# Fitting a minibinder to a DUF2794 protein

The starting design is a 65-residue minibinder that lays three helices and a strand against its target, a DUF2794 domain-containing protein from Alphaproteobacteria.

Target sequence: MSLLSSSIKSNNHKLYFSKIELSKILRLYSNGVSKGKWKDYALDFNKNYAIFYIYKHTLSTPDFVLLKSFEKKQKKFIYNLILNNKKNIKFENLDLLILSLKDKKIKLIN

Starting design: VEEILKRAEEKRIGGESYVSPEIREEMKRLFRAGRLDELVDVIQEVYREKDPDDDIFFSISLGSN

The two are predicted to dock like this:
Amino acid sequence: MSLLSSSIKSNNHKLYFSKIELSKILRLYSNGVSKGKWKDYALDFNKNYAIFYIYKHTLSTPDFVLLKSFEKKQKKFIYNLILNNKKNIKFENLDLLILSLKDKKIKLIN
Amino acid sequence: VEEILKRAEEKRIGGESYVSPEIREEMKRLFRAGRLDELVDVIQEVYREKDPDDDIFFSISLGSN
């Protein structure tokens, strides 16, 4: 079957987590799983956003959501941490988001 | 943001998955073995091969107990 020209066109801006970003997120997630805090994750990629969902239990609402999007006015990526109480915290980079999540994880243990 | 989360919840409850059961089991195996760099490569391959018009959604249950 020939590759249809209409089936693969990556000319538009696509959102995804880079290899480095995914590595950081998965290491954080792995640590939470080893401590028994998290059981599931989900990924959602589309034209407009990339999302990593973290779940405490199968078939539950997410404990945390990490959303990456592109701010057209500023022409840069922004990162949102969405908590299970629907609080939405915006960060300029993923490292700050992960640091915030590590702090919350420590406080939740307390 | 709320509508995005609602749609994702509906997809997860409905069992929607962009990746095949075989790929999901591979992702679980790599994660459990601590082979996170390889898991990243698998996820990146899913993204690289996706149809530009398709949304990718999948969830992984590691079910500890």

The binder's strand pairs with the target's backbone at Tyr41, Leu43 and Phe45. Its first helix lies across the target's sheet near Tyr53, while the other two meet the helical stretch from target Lys19 to Val33. All structures and outcomes here come from computational prediction, not measurement.

## The first helix and the strand's ends

What happens with the binder replacements R12F, F31I and P52D?

Result: The design ranks worse than the start. Phe12 reaches target Leu59 but lacks arginine's hydrogen bond to the target's Ser60 backbone. The smaller Ile31 trades target Ser30 and Val33 for Tyr41. Either loss could matter.

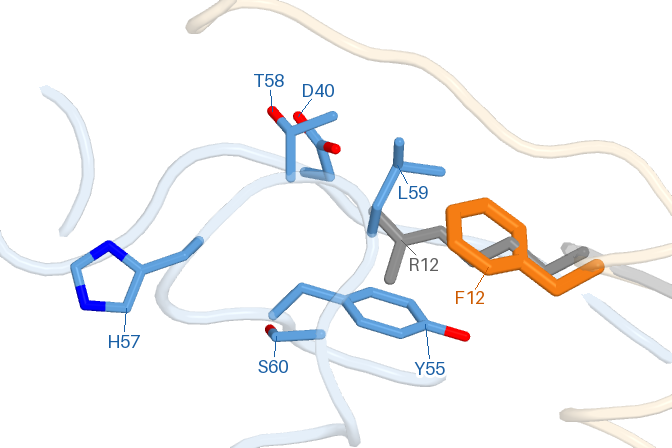
R12F near target Tyr55, Leu59 and Ser60, with the old side chain gray, the new one orange and target residues blue. The close-ups each come from a single predicted structure, whose polar contacts are dashed; the description keeps to bonds found in a majority of the models.

What about I4P in the first helix and L62T just beyond the strand?

Result: The modelled interface improves, and both are kept. Pro4 touches target Leu67, and its backbone hydrogen-bonds to target Tyr53. Thr62 preserves backbone pairing and adds hydrogen bonds to target Tyr29 and the Lys39 backbone, suggesting that a hydroxyl suits this spot.

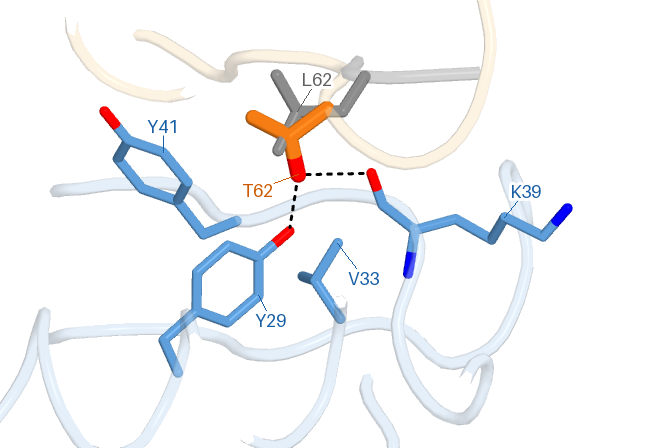
L62T beside target Tyr29, Lys39 and Tyr41.

How do V1Q, D54E and S61N affect this design?

Result: Predicted affinity increases, and all three carry forward. Asn61, longer than serine, hydrogen-bonds to target Thr58 as well as Asp40. The Glu54 backbone bonds to target Lys14, while Gln1 finds no lasting partner. The credit cannot be divided.

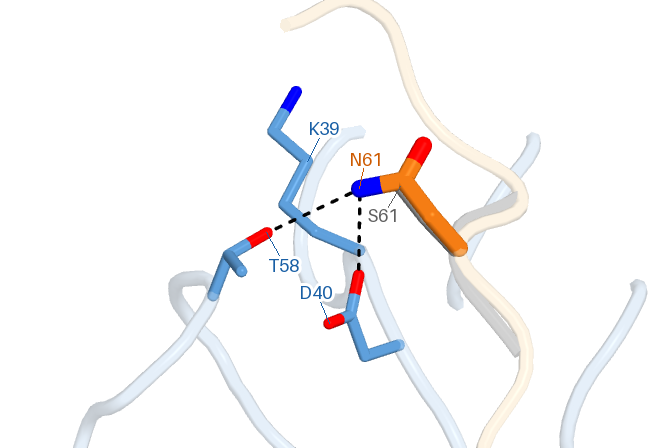
S61N beside target Asp40 and Thr58.

## The loops and helical faces

What follows from M27V in the second helix and P52R in the loop before the strand?

Result: The pair is predicted to be harmful. Position 27 still only grazes target Tyr41, but Arg52 loses the backbone hydrogen bond to target Lys14. Proline's rigidity may help hold this loop in place.

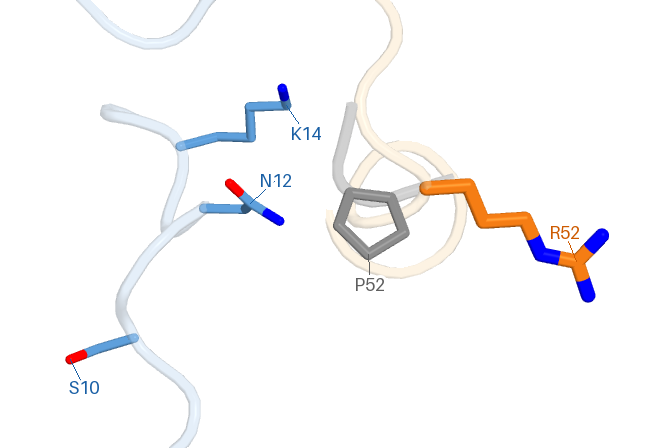
P52R near target Asn12 and Lys14.

Where do E3D, L5I and E9N, in and before the first helix, take us?

Result: This is expected to be a stronger binder and becomes the best design so far. Asp3 forms a salt bridge with target Lys86, Ile5 meets target Val65 instead of Pro62, and Asn9 hydrogen-bonds to target Thr61. Together they may anchor the helix better.

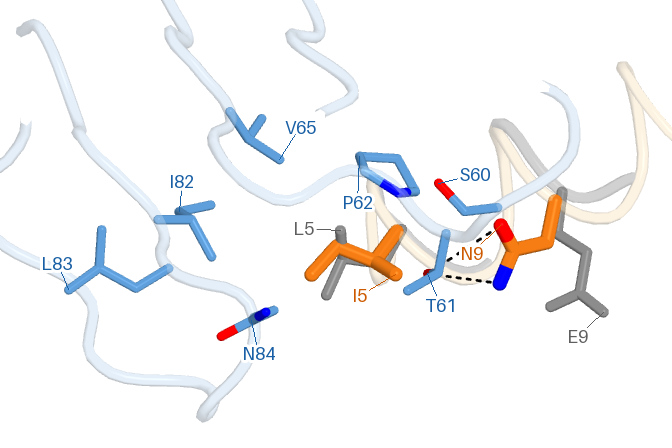
L5I and E9N near target Thr61, Pro62 and Val65.

How would you rank E2R, Q44F and T62I?

Result: The modelled interface deteriorates. Arg2 lets go of target Tyr49. Phe44 touches more of the target but cannot make glutamine's hydrogen bond to the target's Phe17 backbone, and Ile62 lacks the hydroxyl that bonds to target Tyr29. Added packing apparently fails to repay these losses.

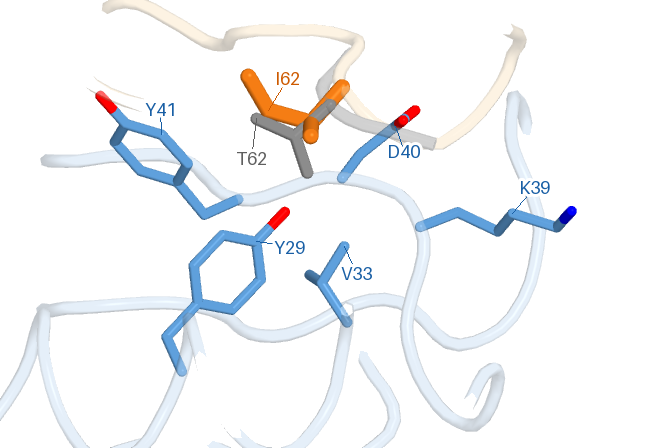
T62I beside target Tyr29, Lys39 and Tyr41.

What do F31L and R48D in the helices do alongside I60V in the strand?

Result: They are predicted to be harmless, but bring no gain and are not kept. Leu31 retains target Tyr29 and Ser30 while losing Val33. Position 48 stays out of steady contact, and Val60 holds target Tyr41 as isoleucine does.

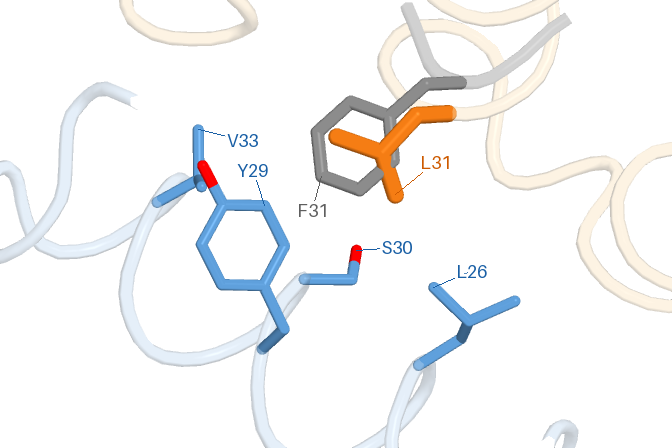
F31L beside target Tyr29, Ser30 and Val33.

## The paired strand and its surroundings

And if I60V comes with N61S?

Result: The ranking is essentially unchanged, and neither is adopted. Ser61 keeps the hydrogen bond to target Asp40 and loses the one to Thr58, so the latter seems dispensable here.

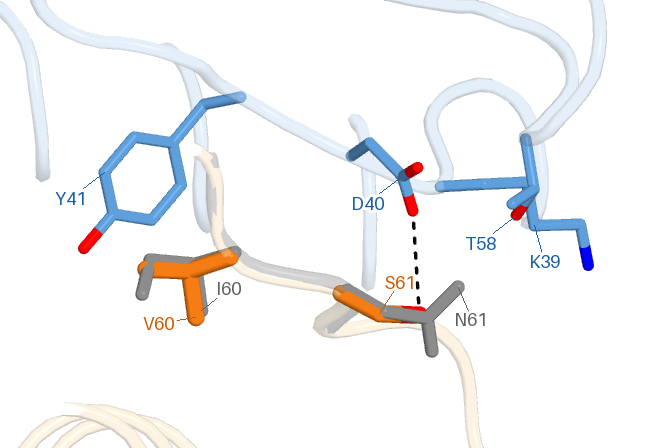
I60V and N61S near target Asp40, Tyr41 and Thr58.

What should we expect from D3F, Y47F and D55Q?

Result: Predicted affinity decreases. Phe3 exchanges the salt bridge with target Lys86 for contact with target Tyr49 and Leu67, while neighbouring binder Pro4 loses packing. Phe47 keeps tyrosine's partners and Gln55 gains a hydrogen bond to target Asp44, so the trouble may lie near the first helix.

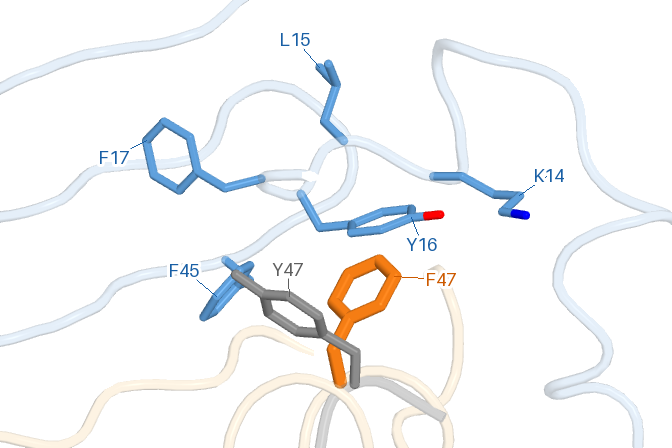
Y47F beside target Tyr16 and Phe45.

How does the first helix respond to E2T, I5T and R7A?

Result: The design ranks worse. Ala7 cannot form arginine's salt bridge with target Asp44, Thr2 leaves target Tyr49, and the more polar Thr5 shifts from target Val65 to Pro62. Binder Lys11 takes up a bridge to Asp44, apparently without making up the difference.

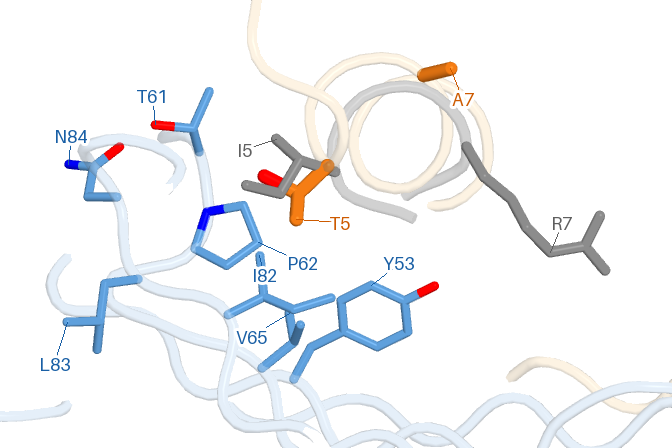
I5T and R7A with target Tyr53, Pro62 and Val65.

What comes of pairing the loop replacement D51P with I60V?

Result: A weaker binder is expected. Neither residue at position 51 holds the target steadily, and Val60 keeps its contacts, so the local picture offers no explanation. Elsewhere, binder Pro4 and Gln44 lose packing.

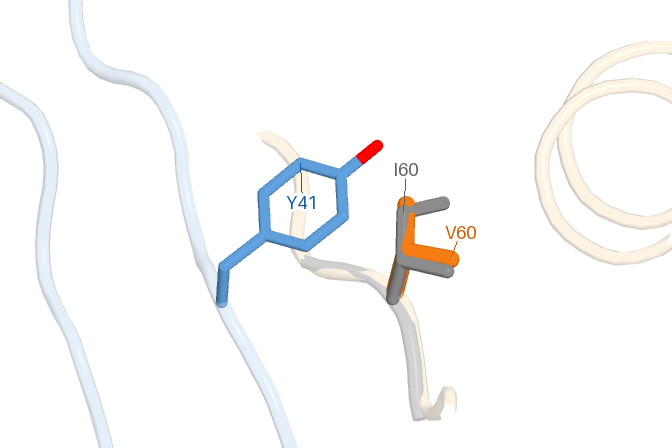
I60V beside target Tyr41.

What if I60V is joined by Q44E in the third helix?

Result: Predicted affinity holds about level, and the best design so far stands. Glu44 loses the hydrogen bond to the target's Phe17 backbone but stays against target Lys19, whose positive charge may accommodate it.

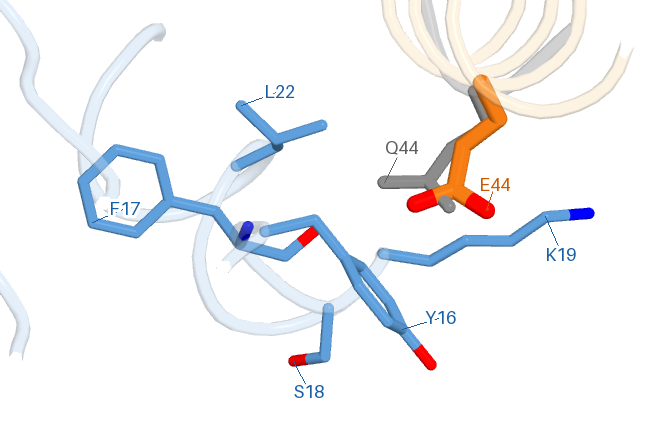
Q44E near target Phe17 and Lys19.

How do the hydrophobic replacements F31L, L36I and F58L fare?

Result: Together they are predicted to be harmful. Leu31 keeps its partners and Ile36 touches more of the target helix. In the strand, Leu58 retains backbone pairing with target Leu43 but loses side-chain contact, suggesting that the larger ring fills this space better.

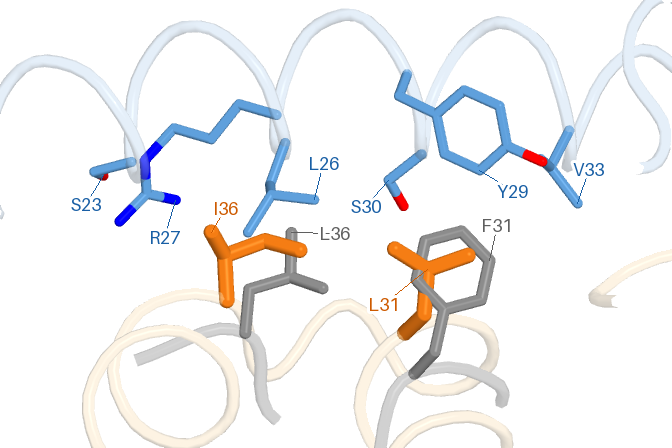
F31L and L36I along target Leu26, Arg27, Tyr29 and Ser30.

## Across the target's sheet

What does leucine bring in I5L, R12L and D55L?

Result: The modelled interface deteriorates sharply. Leu5 still reaches target Val65, but Leu12 forfeits a salt bridge with target Asp40. Leu55 puts a nonpolar group against target Asp44, and adjacent binder Ile56 loses backbone pairing with target Phe45. This acidic surface probably suits leucine poorly.

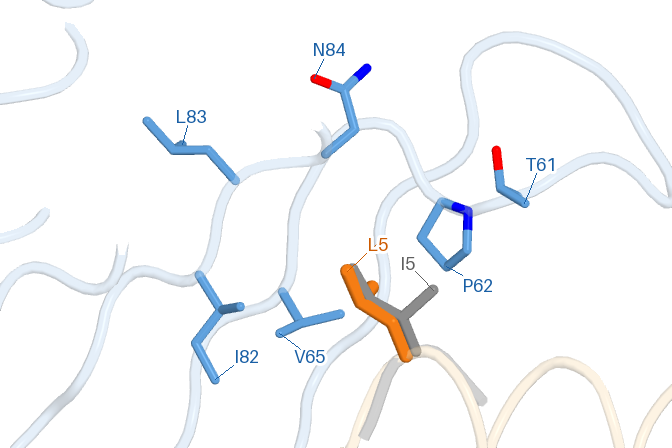
I5L near target Pro62 and Val65.

What happens along the strand with F57E, F58I and T62H?

Result: The design ranks far worse. Glu57 replaces a ring resting on target Ala42, Asp44 and Tyr53 with a negative charge near Asp44, which likely repels it. Ile58 keeps its contacts, but His62 loses the hydrogen bonds to target Tyr29 and Lys39.

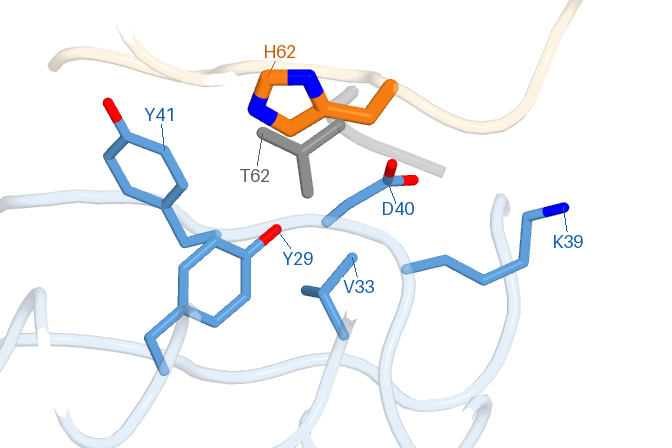
T62H beside target Tyr29, Lys39 and Asp40.

How does Y18S, in a binder loop, combine with I60V?

Result: Predicted affinity increases, and both are kept. Position 18 has no lasting target contact before or after, and Val60 meets target Tyr41 just as isoleucine does, so direct contacts do not explain the gain. Binder Tyr47 newly engages target Asn12, and binder Ile43 meets target Phe45, perhaps reflecting an indirect adjustment.

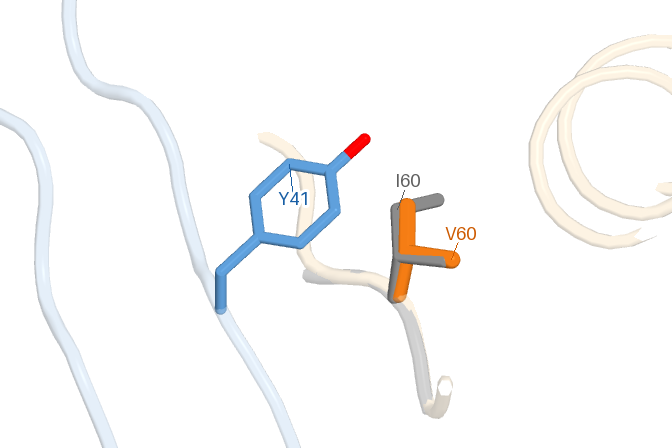
I60V with target Tyr41.

## The whole interface

That design is the best overall and ranks far better than the start, with a confidently predicted interface. It carries V1Q, E3D, I4P, L5I, E9N, Y18S, D54E, I60V, S61N and L62T.

Final design: QEDPIKRANEKRIGGESSVSPEIREEMKRLFRAGRLDELVDVIQEVYREKDPDEDIFFSVNTGSN

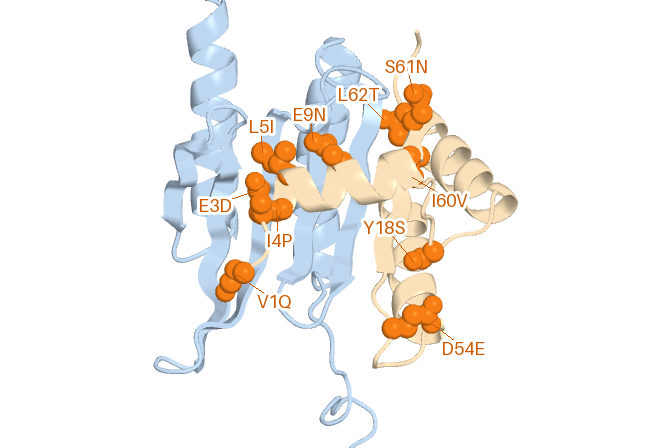
The final complex, with the target pale blue, the binder pale orange and side chains that differ from the start as orange spheres.

What does this target want from a binder? Because the replacements come in groups, preferences at single positions remain inferences. The predictions favor a strand paired along target Lys39 to Phe45, with phenylalanines at binder positions 57 and 58, valine or isoleucine at 60, asparagine or serine at 61, and threonine at 62 to combine packing with hydrogen bonding.

In the binder's first helix, they favor Pro4 and Ile5 against the sheet, polar Asn9 by target Thr61, and Arg7 and Arg12 facing target Asp44 and Asp40. Hydrophobic binder residues 31, 36, 39, 40 and 43 cover the target helix, with glutamine or glutamate at 44 and Tyr47 alongside.

The predictions argue against a negative charge at binder position 57, nonpolar replacements for those arginines, removing the hydroxyl at 62, and adding or removing proline at 51 or 52. Extra hydrophobic contact is no dependable substitute for well-placed polar groups.